Side-chain variants of a nanobody designed against a DUF4258 protein

The target was a DUF4258 domain-containing protein from Acetobacterium.

Target sequence: MKIEDLRGLYEKDVVFFTQHVIERCKQRNIRPKHIRIAVMSGSIIEDYPDDFLTPSCLILGYIAPDTPLHIVIASNGESAKIVTAYYPDPDKWMSDMKTRKEFEQ

Starting nanobody, numbered sequentially along the chain: EVQLLESGGGEVQPGGSLRLSCAASGFTFSLVYMYWYRQAPGKQREWVSVINFGGDTRYAESVKGRFTISRDNAKNTLYLQMSSLRAEDTAVYYCAKRDIDTGDRELYWGQGTLVTVKP

Modelled complex:
């Protein structure tokens, strides 16, 4: 999955939110404009091609210079769905916000 | 404490039906993808079905049309309705969760429940 393809889907107005994601984003103070900013300026940091529902990926973008946002987006190539969005937990991610920390088991 | 407790397994004749249940606790059930997997003796654990937050479902080809996954968020319970059972369906059935809302990609497994379809 390429970031340019996802940006193209935004330009076609075929990127959708579920009611669940809308509610989660409200609780997290994440607005749809923040997600668009992160996709338009960000990069794919993990691919999930084996997602049994639809292939998806993790995007890292910055909505302000010091404010990273993680977005999981699923796409079949014709449209996309925002699966979730969250501010990365520094206990789970290295300071680059794209490398997972190793934890004790 | 996260817990997934399967029940409803047992012996059944070919062509019969069973309903498996998976009682969940220790997490927000409505925020997770829920899965059924199965493992026949001497074989690898294989995916059977998945259901997302919104009730969208998918099935392995070998069970499509015979099995139905469902969830009851008010009761924190996942179900698998199995019908037209065959000897090849004999396995330990596991429910599992993935919390994709927090970036966690690992599956958490239940203890399993044995389904035996007599030859």
């Amino acid at each position: 999955m390429k970031i340019e393809d996802l940006r193209g889907l935004y330009e076609k107005d075929v990127v959708f939110f579920t009611q669940h994601v809308i509610e989660r984003c409200k609780q997290r103070n994440i607005r749809p404009k923040h997600i668009r900013i992160a996709v338009m300026s960000g990069s794919i940091i993990e691919d999930y091609p084996d997602d049994f529902l639809t292939p998806s990926c993790l995007i890292l973008g910055y909505i302000a210079p010091d404010t990273p946002l993680h977005i999981v987006i699923a796409s079949n190539g014709e449209s996309a769905k925002i699966v979730t969005a969250y501010y990365p937990d520094p206990d789970k991610w290295m300071s680059d916000m794209k490398t997972r920390k190793e934890f004790e088991q | 404490e996260v817990q997934l407790l399967e029940s409803g397994g047992g012996e059944v004749q070919p062509g019969g039906s069973l309903r498996l249940s998976c009682a969940a606790s220790g997490f927000t059930f409505s925020l997770v993808y829920m899965y059924w997997y199965r493992q026949a003796p001497g074989k690898q654990r294989e995916w059977v079905s998945v259901i997302n937050f919104g009730g969208d479902t998918r099935y392995a080809e070998s069970v499509k049309g015979r099995f139905t996954i469902s969830r009851d968020n008010a009761k924190n319970t996942l179900y698998l309705q199995m019908s037209s059972l065959r000897a090849e369906d004999t396995a330990v059935y596991y429910c599992a969760k993935r919390d994709i809302d927090t970036g966690d990609r690992e599956l958490y497994w239940g203890q399993g429940t044995l389904v035996t379809v007599k030859p």

All structures and binding outcomes described here were estimated by computation, and none was measured.

The first design carried R105N in CDR3, and its predicted affinity was lower than that of the starting nanobody. Arg105 had rested against the target's Tyr48, whereas the asparagine variant could not be placed reliably. Losing the long, charged side chain may have been the cost. The starting sequence remained the current lead.

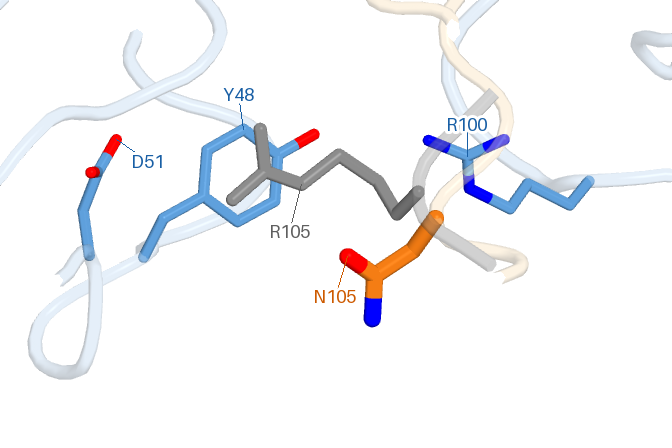
R105N laid onto the earlier design's pose, with the old side chain in gray, the new one in orange, and target residues Tyr48, Asp51 and Arg100 in blue. Throughout, dashed lines are the polar contacts of just the one model drawn; some don't hold up in repeat predictions, and the text doesn't count them.

The CDR2 mutation G54D was far superior by the score. Gly54 had made no consistent contact with the target, while Asp54 lay against Thr18 in a target loop. The binder's Arg58 lost a hydrogen bond to the backbone of target Phe52, but placing a short polar side chain beside the threonine apparently more than compensated. This design became the current lead.

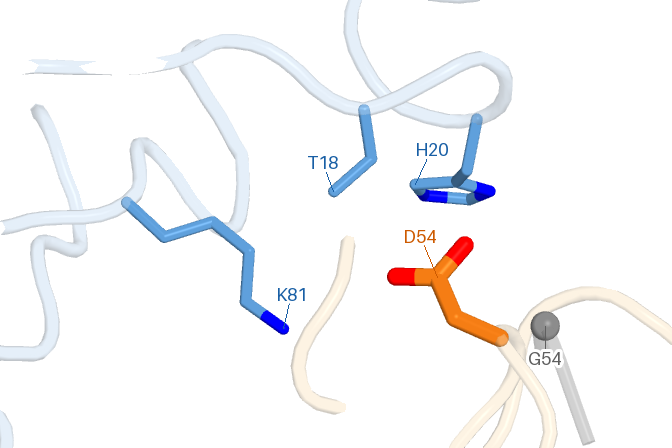
G54D with target residues Thr18, His20 and Lys81.

With V50T, also in CDR2, predicted affinity was much lower, and the mutation was dropped. Val50 had touched both Phe52 and Leu53 in a target loop, but Thr50 reached only Leu53. Threonine is close to valine in shape, with a hydroxyl replacing one methyl group, so the result suggested that this hydrophobic patch tolerated a polar neighbor poorly.

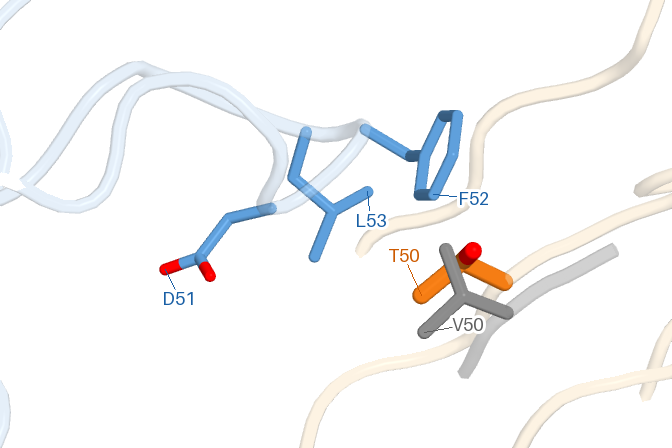
V50T beside target residues Asp51, Phe52 and Leu53.

L31E, in CDR1, was inferior to the current lead by the score. Leu31 had leaned on Arg24 in a target helix, and Glu31 kept that contact while adding a salt bridge to it. However, the binder's Asp101 lost its salt bridge to target Arg28. A second carboxylate near these arginines may have disturbed the existing pairing, and leucine was retained.

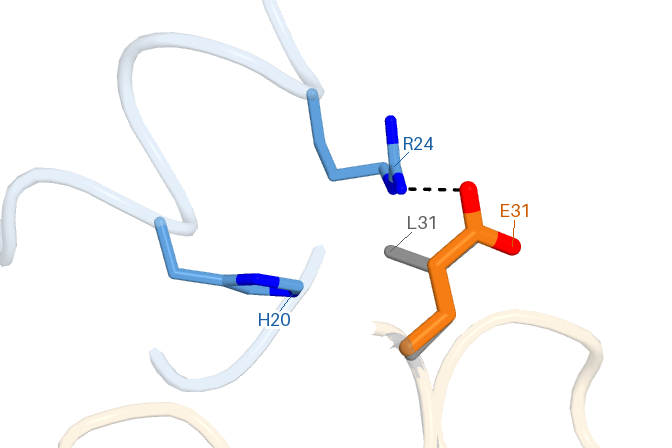
L31E with His20 and Arg24 of the target.

The R105Y design had much lower predicted affinity. In the current lead, Arg105 both lay against target Tyr48 and formed a salt bridge with target Asp51. No dependable binding geometry emerged for the variant, so its contacts were uncertain, but a neutral tyrosine could not have supplied the same charge pair.

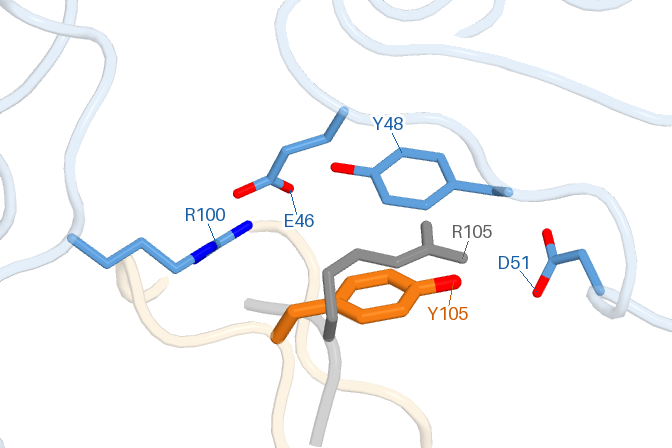
R105Y laid onto the earlier design's pose, with target residues Glu46, Tyr48, Asp51 and Arg100.

R105N, this time made in the G54D background, was far inferior by the score. Asn105 still touched target Tyr48, but the salt bridge to Asp51 was gone. Elsewhere, the binder's Tyr33 lost contact with target Leu53, and its Trp47 and Val50 with target Phe52. The arginine, which was kept, therefore seemed to help hold this whole target loop against the nanobody.

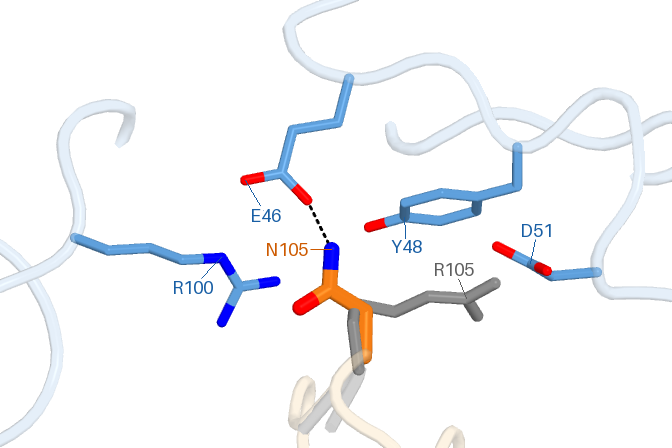
R105N among target residues Glu46, Tyr48, Asp51 and Arg100.

Predicted affinity was lower with the CDR2 mutation R58L, leaving the current lead unchanged. Leu58 lay against target Phe52 and Leu53, as the arginine had, while the binder's Arg98 lost a salt bridge to target Asp51. Leucine would ordinarily suit such hydrophobic neighbors, and the local contacts did not explain the decline.

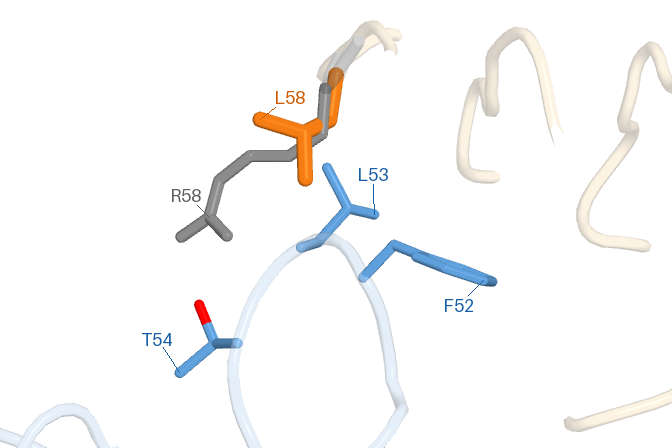
R58L with target residues Phe52, Leu53 and Thr54.

At the same position, R58A was superior by the score. Ala58 only grazed target Phe52 and Leu53. The binder's Tyr35 now met Phe52, while its Val50 lost that contact, and the salt bridge from binder Arg98 to target Asp51 again disappeared. One reading was that both arginine and leucine had crowded the target loop, and a small residue let it settle more favorably. The current lead became G54D+R58A.

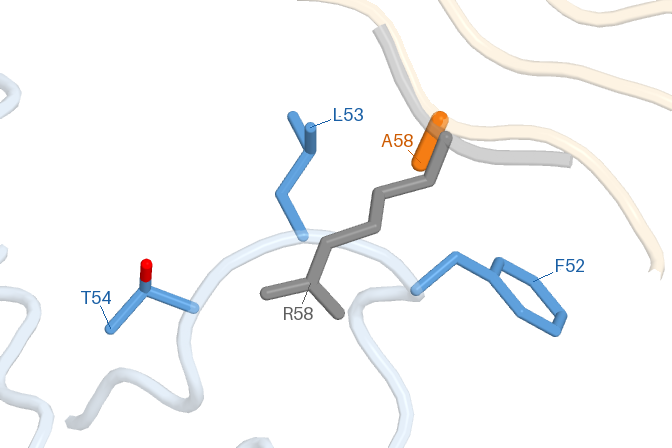
R58A with target residues Phe52, Leu53 and Thr54.

F53S, in CDR2, gave much lower predicted affinity than this lead. The binder's Phe53 had spanned His20 in a target helix and Val83 in a target strand, whereas serine scarcely reached His20 and lost Val83. New contacts from binder Leu31 to target His20 and from binder Val50 to target Phe52 apparently could not replace the ring.

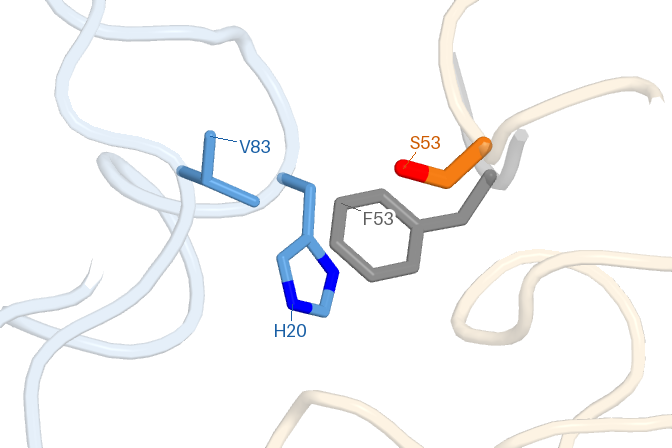
F53S beside target residues His20 and Val83.

The F53A design was far inferior by the score. Ala53 stayed in contact with target His20 but fell short of Val83, and binder Arg98 regained its salt bridge to target Asp51. Since a small nonpolar residue also fared badly, missing bulk was a likelier explanation than the polarity of serine. Neither mutation was carried forward.

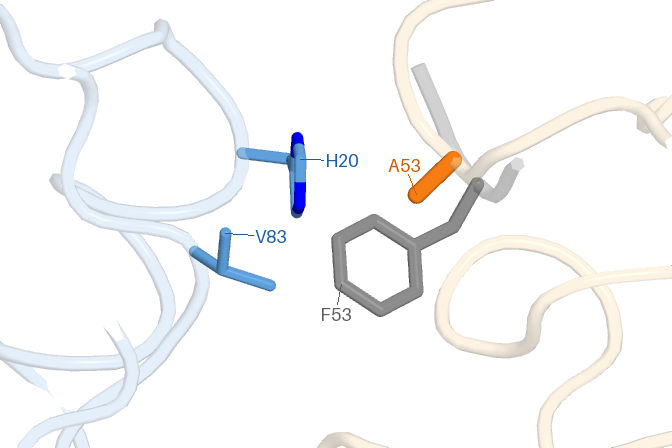
F53A beside target residues His20 and Val83.

In CDR3, G103Y lowered predicted affinity sharply and was discarded. Gly103 had formed a hydrogen bond through its backbone to target Arg100. The variant's placement was too uncertain to interpret, although a large ring might have lacked room or disfavored a backbone conformation open to glycine.

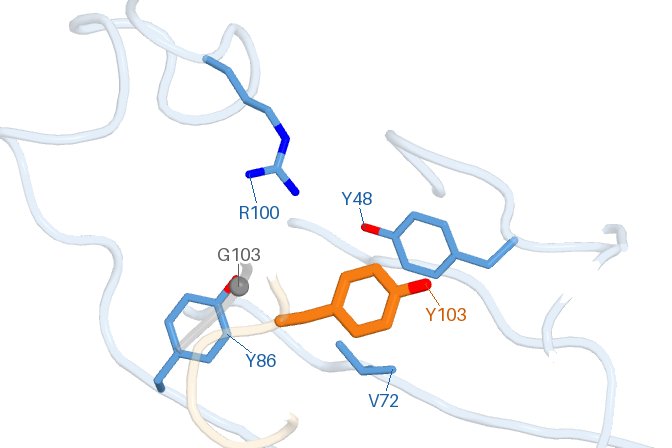
G103Y with target residues Tyr48, Val72, Tyr86 and Arg100.

By the score, the CDR1 mutation Y35S was far inferior to the current lead. Tyr35 had rested on target Phe52, while Ser35 found no lasting partner on the target. The binder's Ala58 gained a contact with target Leu53, but a methyl group was probably a poor substitute for the meeting of two aromatic rings. Tyrosine stayed.

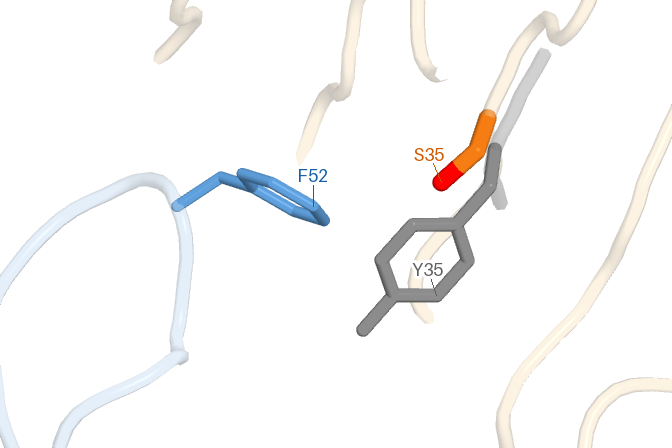
Y35S and the target's Phe52.

Predicted affinity was much lower with F53L, which was also set aside. The leucine kept the contact with target His20 but not with Val83. Binder Leu31 gained His20 and binder Arg98 paired with target Asp51, while the binder's Tyr35 and Asp54 parted from target Phe52 and Thr18, respectively. Hydrophobicity alone thus seemed insufficient, pointing to a need for the length and flat shape of a ring.

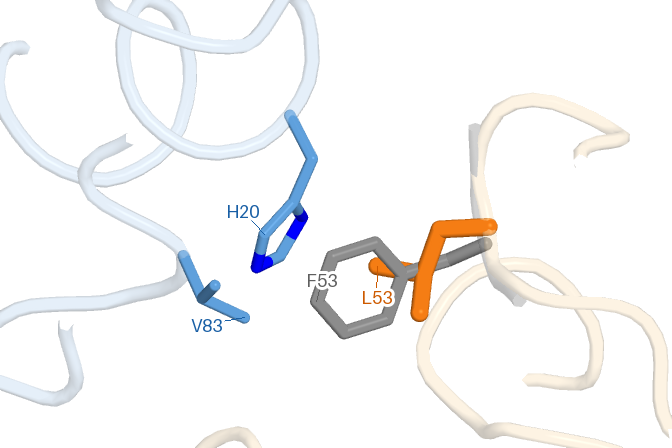
F53L with target residues His20 and Val83.

D101Y, in CDR3, was far inferior by the score. Asp101 had lain against target Arg24, formed salt bridges with Arg24 and Arg28, and made hydrogen bonds to Thr84 and, through its own backbone, to Arg28. The variant yielded no trustworthy pose. A bulky neutral ring was presumably unable to replace a compact carboxylate at this positively charged site, and the aspartate was kept.

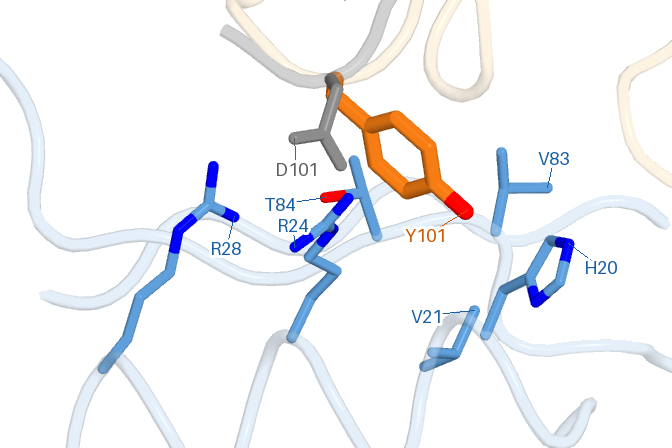
D101Y among target residues including Arg24, Arg28 and Thr84.

A58G left predicted affinity essentially unchanged, so the current lead retained alanine. Like Ala58, Gly58 only brushed target Phe52 and Leu53, although binder Val50 recovered its contact with Phe52. The similar outcomes supported the idea that small size mattered here and that the methyl group itself contributed little.

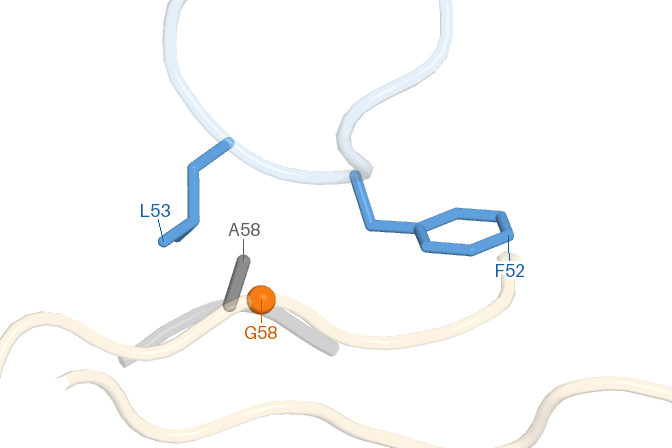
A58G beside target residues Phe52 and Leu53.

The F53Y design had higher predicted affinity. Tyr53 preserved the ring's contact with target His20 and, where phenylalanine had simply touched Val83, formed a hydrogen bond to that residue's backbone. The binder's Asp101 also gained a backbone hydrogen bond to the adjacent target Thr84. The hydroxyl appeared to add a polar link to the strand without sacrificing aromatic shape, and the mutation joined the current lead.

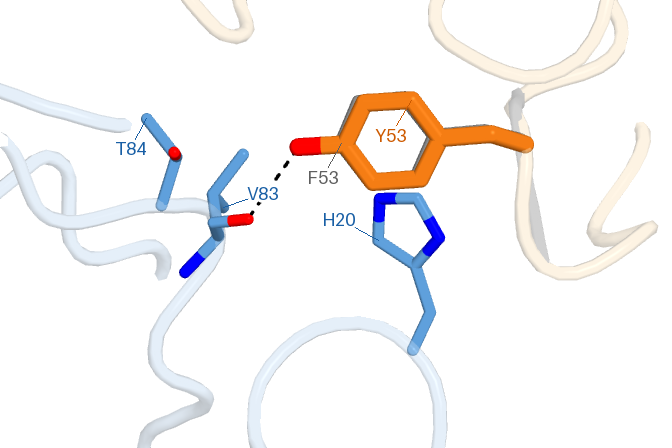
F53Y with target residues His20, Val83 and Thr84.

Against that lead, Y53V was far inferior by the score. Val53 still touched target His20 but lost the hydrogen bond to Val83. The backbone hydrogen bond from binder Asp101 to target Thr84 went too, as did a salt bridge between binder Asp56 and target Lys81. Like serine, alanine and leucine, valine seemed too short to connect the helix and the strand.

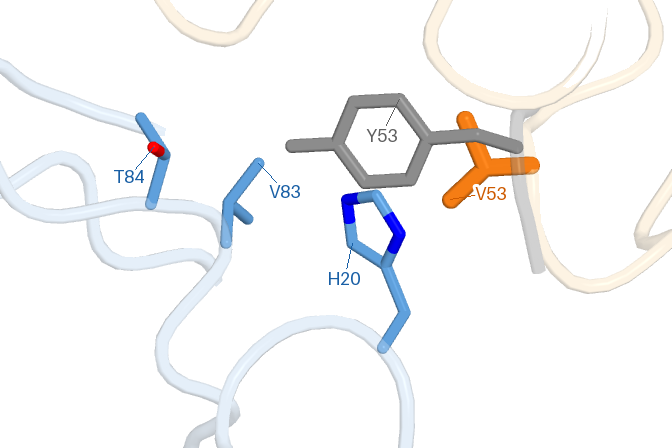
Y53V with target residues His20, Val83 and Thr84.

The best design of the series was therefore F53Y+G54D+R58A, with all three mutations in CDR2. Its predicted affinity was much higher than that of the starting nanobody, and its interface was modelled with confidence.

Final sequence: EVQLLESGGGEVQPGGSLRLSCAASGFTFSLVYMYWYRQAPGKQREWVSVINYDGDTAYAESVKGRFTISRDNAKNTLYLQMSSLRAEDTAVYYCAKRDIDTGDRELYWGQGTLVTVKP

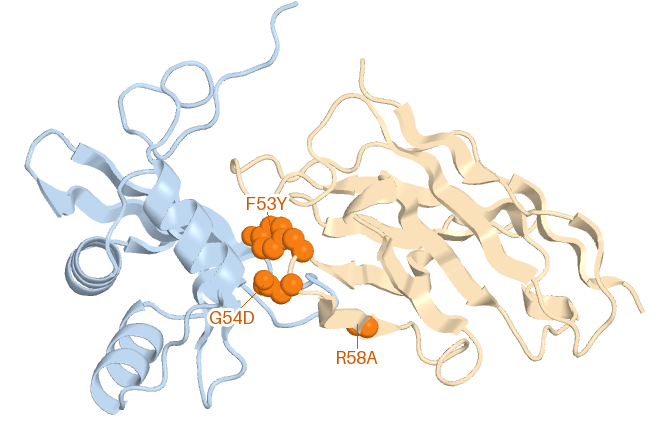
The whole final complex, with the target in pale blue, the binder in pale orange, and the side chains of F53Y+G54D+R58A as orange spheres.

Taken together, the predictions favored a binder with an aromatic residue at position 53, preferably tyrosine, to rest on target His20 and hydrogen-bond to the Val83 backbone, and an aspartate at 54 beside target Thr18. In CDR3 they favored keeping Asp101 for the target's Arg24, Arg28 and Thr84, Gly103 for its Arg100, and Arg105 for its Tyr48 and Asp51. Around the target's Phe52 and Leu53, the preferred binder surface was aromatic or nonpolar, including Tyr35 and Val50, with only alanine or glycine at 58. The binder's Tyr33, Trp47 and Asn52 also lined that patch, and its Asp56 paired with target Lys81, but these were never varied.

The predictions disfavored small or aliphatic residues at binder position 53, long side chains at 58, serine at 35, threonine at 50, tyrosine at 101 or 103, and neutral replacements at 105. They also argued against glutamate at 31, where a new salt bridge came with the loss of an existing one.